User: A phenylalanine on a helix of this ArsR family transcriptional regulator, from Corynebacterium renale, is ringed by hydrophobic side chains from a 66-residue minibinder. How does the interface respond to replacements in the binder?

The target: MPYSSRGDSVSPASVLLSAISSPLRMQLIFLLADGNRTVGEMVQAVAKSQPLVSQNLKILKETGVVTCTRQGRAMIYHLNKTSVLDLIALAHKIAVEESPSLEDF

The starting binder: ELALSPAARERSRERFFRAFLRYLRRSQGVSDDDERLLRRLMRRGEDPDQELEAFFEFLDARDRAR

Model: That is the target's F30, met by the binder's F20, Y23, L52 and F55. Every structure and binding effect here is a model's prediction, with no assay behind it. Each trial is compared with the parent, the best design so far.

User: I'm thinking about L4V, F16M, Y23M and D60L. Worth it?

Model: Probably not; binding is predicted to fall sharply, and no reliable complex emerges. Methionine and leucine cannot reproduce the hydrogen bonds from Y23 and D60 to the target's D86 and H92, which may contribute.

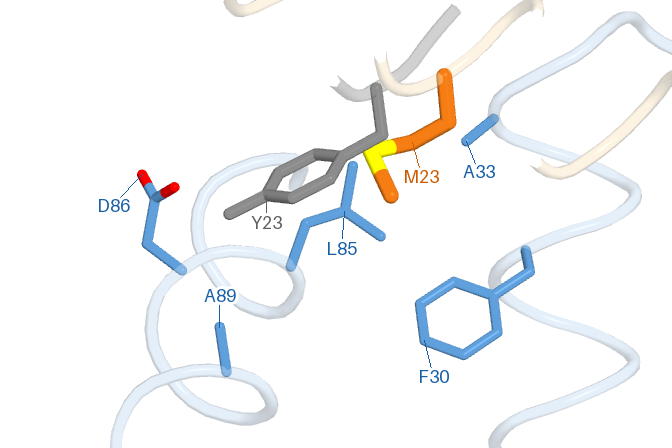
Y23M near target F30, L85 and D86, with the old side chain gray, the new one orange and target residues blue. Only one of the repeated predictions is pictured each time, with dashes for its possible hydrogen bonds; the description keeps to bonds found in a majority of the models.

User: Would L2I, L4M, Y23W and D63E tighten or loosen the grip?

Model: Loosen it considerably, by prediction. W23 still lies against target F30 and L85 but lacks tyrosine's hydrogen bond to D86. The binder's R18 also loses its salt bridge to target D34, so the damage may be spread out.

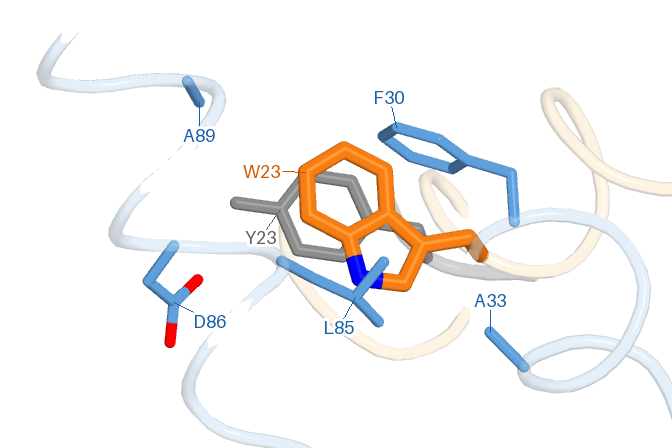
Y23W beside target F30, L85 and D86.

User: Predict which way L2M, F16W, F56V and D63R shift affinity.

Model: Downward; affinity likely drops steeply. The binder's placement becomes uncertain. Tryptophan may crowd the space F16 fills by target Q27, L31, A45 and V46, while valine offers I88 and H92 less surface than F56.

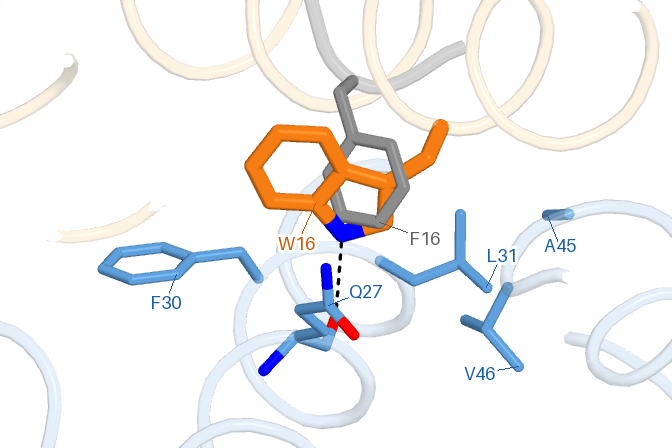
F16W among target Q27, L31, A45 and V46.

User: Is a trial of L2Q, F16Y and P48S worthwhile?

Model: Probably not; a large loss of binding is predicted. Y16 hydrogen-bonds to the target's Q27 backbone but leaves A45 and V46. S48 loses proline's backbone hydrogen bond to Q27, and Q2 only grazes target A47 and K48, so that loop seems less well covered.

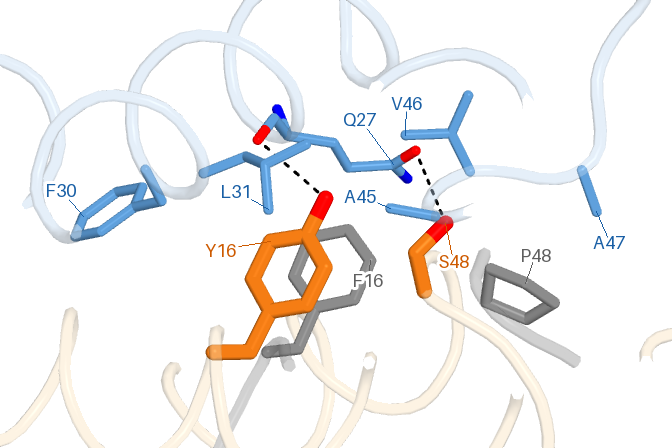
F16Y and P48S around target Q27, L31 and V46.

User: Tighter or looser with R15L, F16H and A19S?

Model: Tighter, the model says, so this becomes the parent. S19 adds hydrogen bonds to the target's L31 backbone and R37, where alanine had little contact. The smaller H16 retains target L31 and A45, and L15 removes a positive charge near R37. Any of these could help.

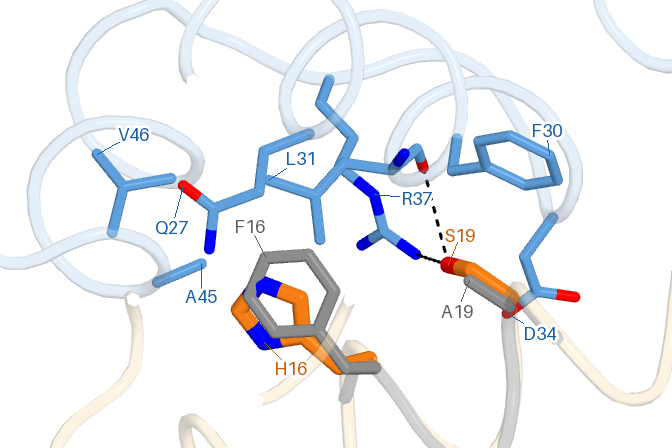
F16H and A19S near target L31, R37 and A45.

User: Where do R22D, L52K and F56I send affinity?

Model: Likely far downward, with no dependable pose. D22 would put an acid beside target D34, and K52 a charge where leucine meets hydrophobic M26 and F30. Both are plausible penalties.

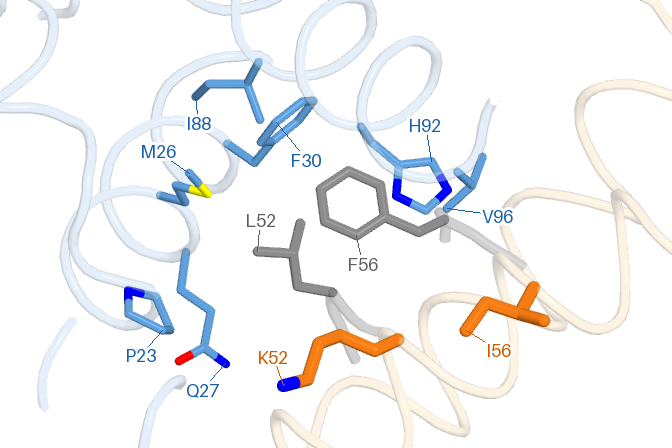
L52K and F56I, overlaid on the parent's pose, near target M26, F30, I88 and H92.

User: Are R11E, L15F and F55Y worth making?

Model: Probably not; predicted binding falls heavily, and the docking is unresolved. R11 and L15 only brush the target, and Y55 keeps the ring that meets target F30, so the old contacts explain little.

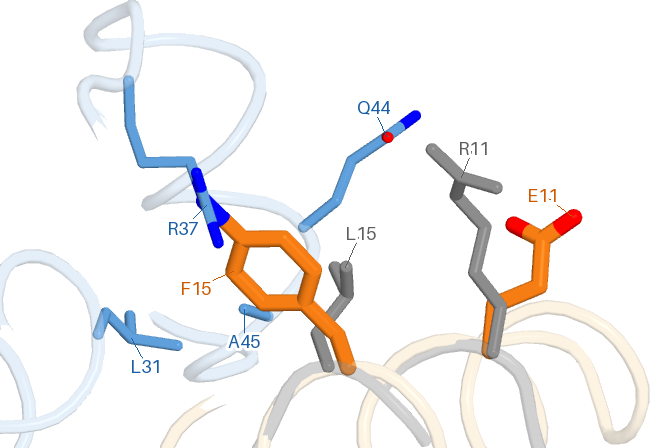
L15F and R11E near target L31, R37 and Q44.

User: Would P48S, F56Q and D63Q tighten the hold?

Model: They likely loosen it greatly, leaving no trustworthy pose. Polar side chains replace the proline against target V46 and A47 and the ring against I88 and H92, perhaps weakening both patches.

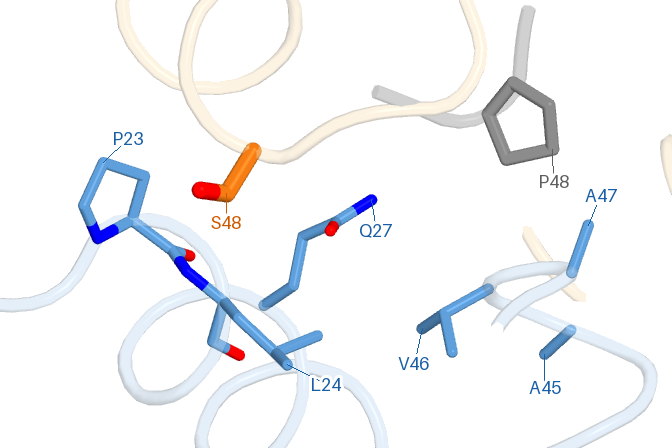
P48S, overlaid on the parent's pose, near target Q27, V46 and A47.

User: Predict the direction for L2I, S19A, Y23W and M42V.

Model: Downward; a large drop is expected. W23 does hydrogen-bond to target D86 here, but leaves F30. A19 forfeits serine's hydrogen bonds, and the binder's H16 slips off target L31 and A45, suggesting a shifted first helix.

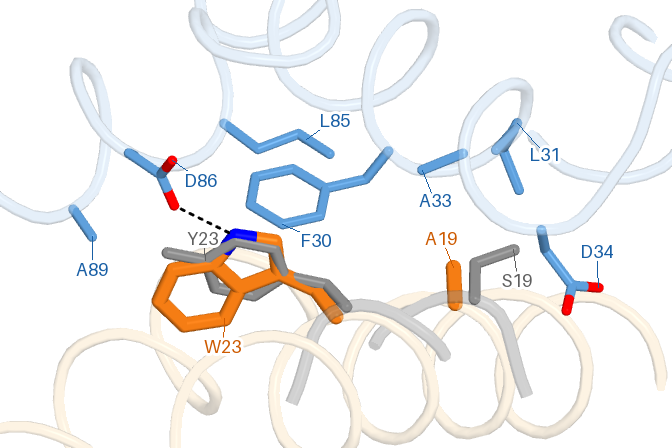
Y23W and S19A near target F30, L31 and D86.

User: What about L4M, R26Y and L59I: worth it?

Model: Probably not; binding is predicted to fall. M4 keeps leucine's contact with target A47, Y26 finds no lasting partner, and I59 shifts from target A89 toward K93. These modest changes reveal no clear cause.

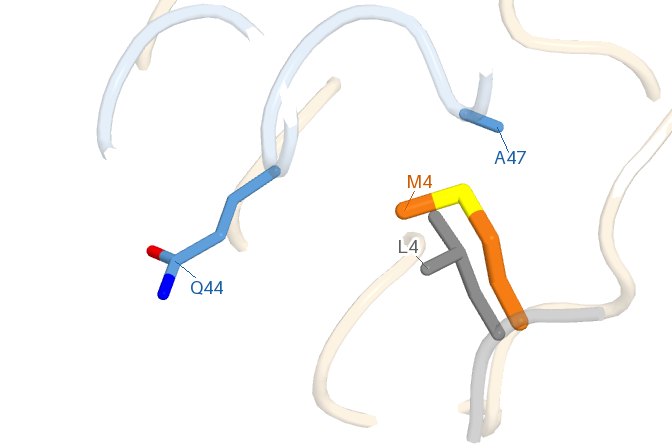
L4M beside target Q44 and A47.

User: Do L2V, S12P, L15I and F20L tighten or loosen it?

Model: Loosen it severely, in a prediction with no settled pose. Proline cannot make S12's hydrogen bond to the target's A45 backbone and may disturb the binder's first helix. L20 also takes a ring away from target F30.

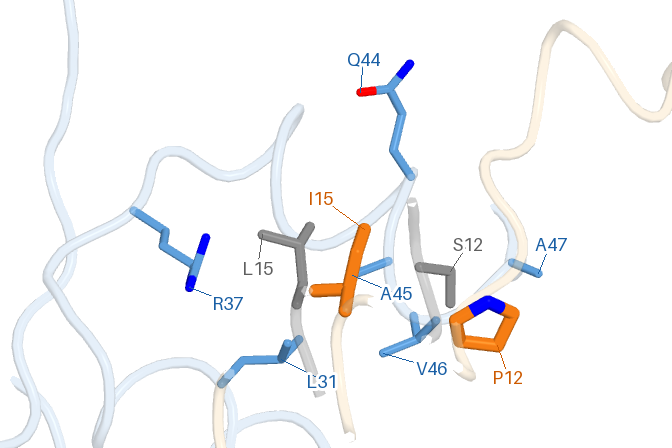
S12P and L15I near target L31, R37 and A45.

User: Which way does affinity move with L15Y, R22G and D49L?

Model: Likely a long way down. Y15 gains contact with target R37, E41 and A45, but the salt bridges from R22 to target D34 and D49 to target K48 disappear. Glycine may also destabilize the helix.

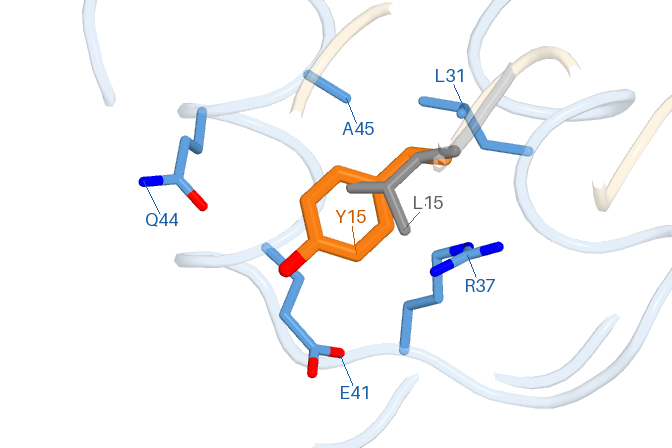
L15Y against target R37, E41 and A45.

User: Would L15I, R22Q and F55Y pay off?

Model: Probably not; much weaker binding is predicted. Q22 touches target D34 without arginine's salt bridge, Y55 stays on target F30, and I15 remains peripheral. Those contacts hardly account for so large a loss.

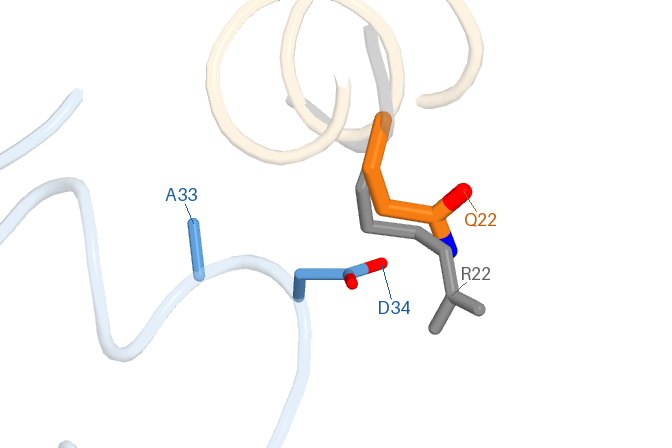
R22Q beside target A33 and D34.

User: A tighter or looser grip from R22H, F55R and D60N?

Model: Likely far looser, and the model cannot place the binder with confidence. R55 would bring a charge to target F30, while N60 could alter the hydrogen bond to H92.

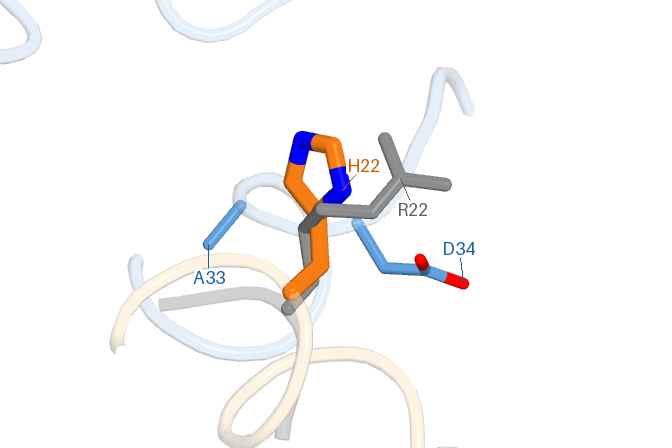
R22H beside target A33 and D34.

User: Predict the shift for L4M, R22A, V30A and F55Q.

Model: Upward; affinity likely rises, making this the parent. A22 touches target D34 without a salt bridge and Q55 only skims target F30, so neither old interaction appears essential. M4 keeps target A47, and A30 stays off the interface. Meanwhile L15 settles against target L31 and R37, and H16 hydrogen-bonds to the A45 backbone. The first helix may sit better, though no single replacement can be credited.

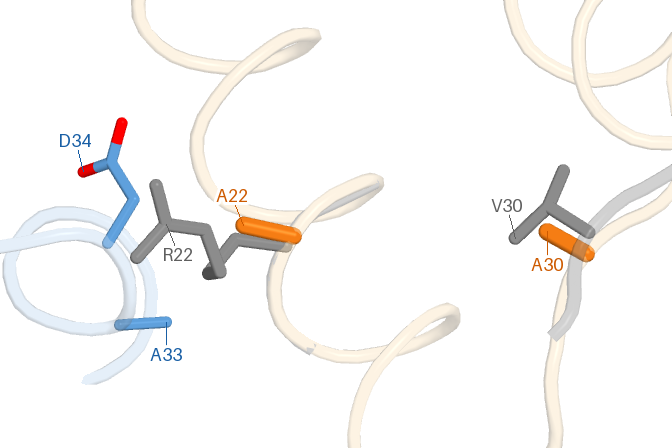
R22A and V30A, with target A33 and D34.

User: I'm considering E1K, Y23S, D49P and E51Y. Worth it?

Model: Probably not; binding is predicted to drop drastically, without a credible pose. Serine is too short to span target F30, L85 and D86 as Y23 does, and P49 cannot pair with target K48. Either may matter.

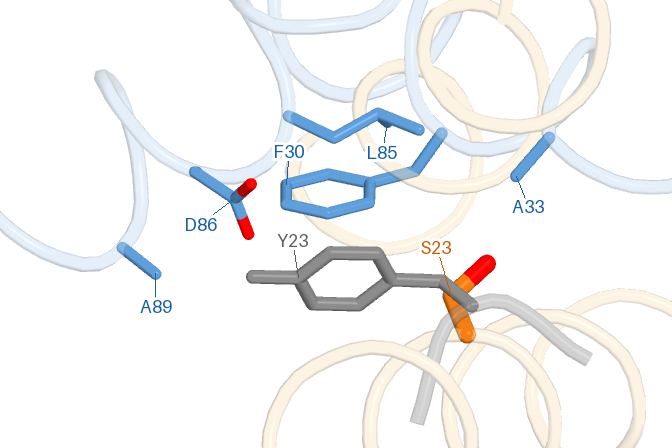
Y23S, overlaid on the parent's pose, near target F30, L85 and D86.

User: Would H16F, S19G, L52K and Q55R tighten or loosen things?

Model: Loosen them markedly, by prediction; no convincing arrangement forms. The side-chain hydrogen bonds of H16 and S19 become impossible, and positive charges arrive near target F30, plausibly a poor match for its ring.

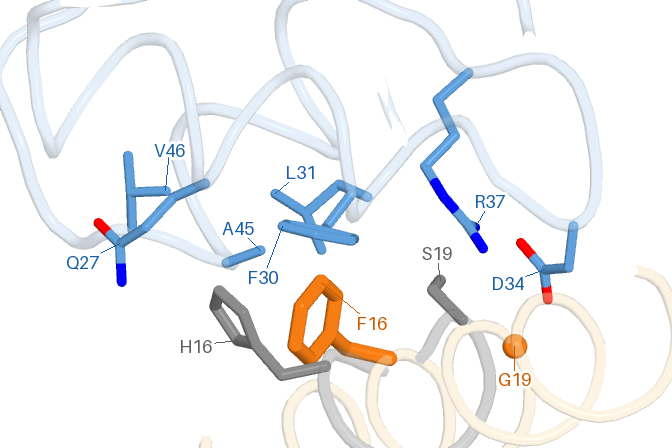
H16F and S19G, overlaid on the parent's pose, near target L31, R37 and A45.

User: Which direction for M4Q, L15I, S19A and E51I?

Model: Neither; affinity is likely unchanged, and the parent stays. A19 loses serine's hydrogen bonds but touches target L31 and D34, while Q4 gains one to the target's Q44 backbone. Gains may offset losses.

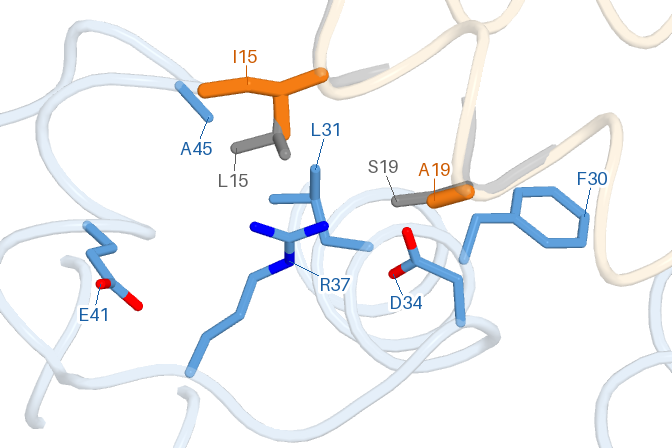
S19A and L15I near target L31, D34 and R37.

User: So which design is best overall?

Model: The one carrying R15L, F16H and A19S plus L4M, R22A, V30A and F55Q. It has a confidently modelled interface and is predicted to bind better than the starting design.

Its sequence: ELAMSPAARERSRELHFRSFLAYLRRSQGASDDDERLLRRLMRRGEDPDQELEAQFEFLDARDRAR

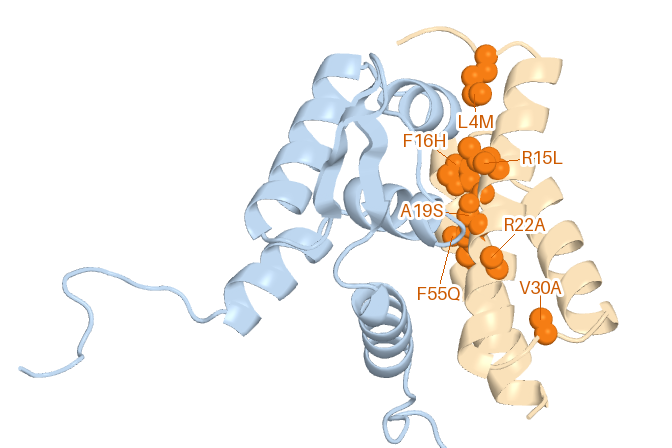
The final complex, with the target pale blue, the binder pale orange and side chains that differ from the start as orange spheres.

User: What does this target want from a binder?

Model: The predictions favor hydrophobic cover for target F30 from binder F20, Y23 and L52, and for I88 and H92 from F56. Binder P48 fits against target V46 and A47. Along target L31 and A45, they favor leucine at binder position 15, histidine at 16 and a small residue at 19, preferably serine.

Polar partners complete the fit: binder S12 and H16 for the target's A45 backbone, Y23 for D86, D60 for H92, and D49 for K48. Binder positions 22 and 55 can do without arginine and phenylalanine.

The predictions discourage positive charge at binder positions 52 and 55, proline or glycine within the first helix, and replacing Y23, P48 or F56. Since replacements always come in groups, each preference remains an inference.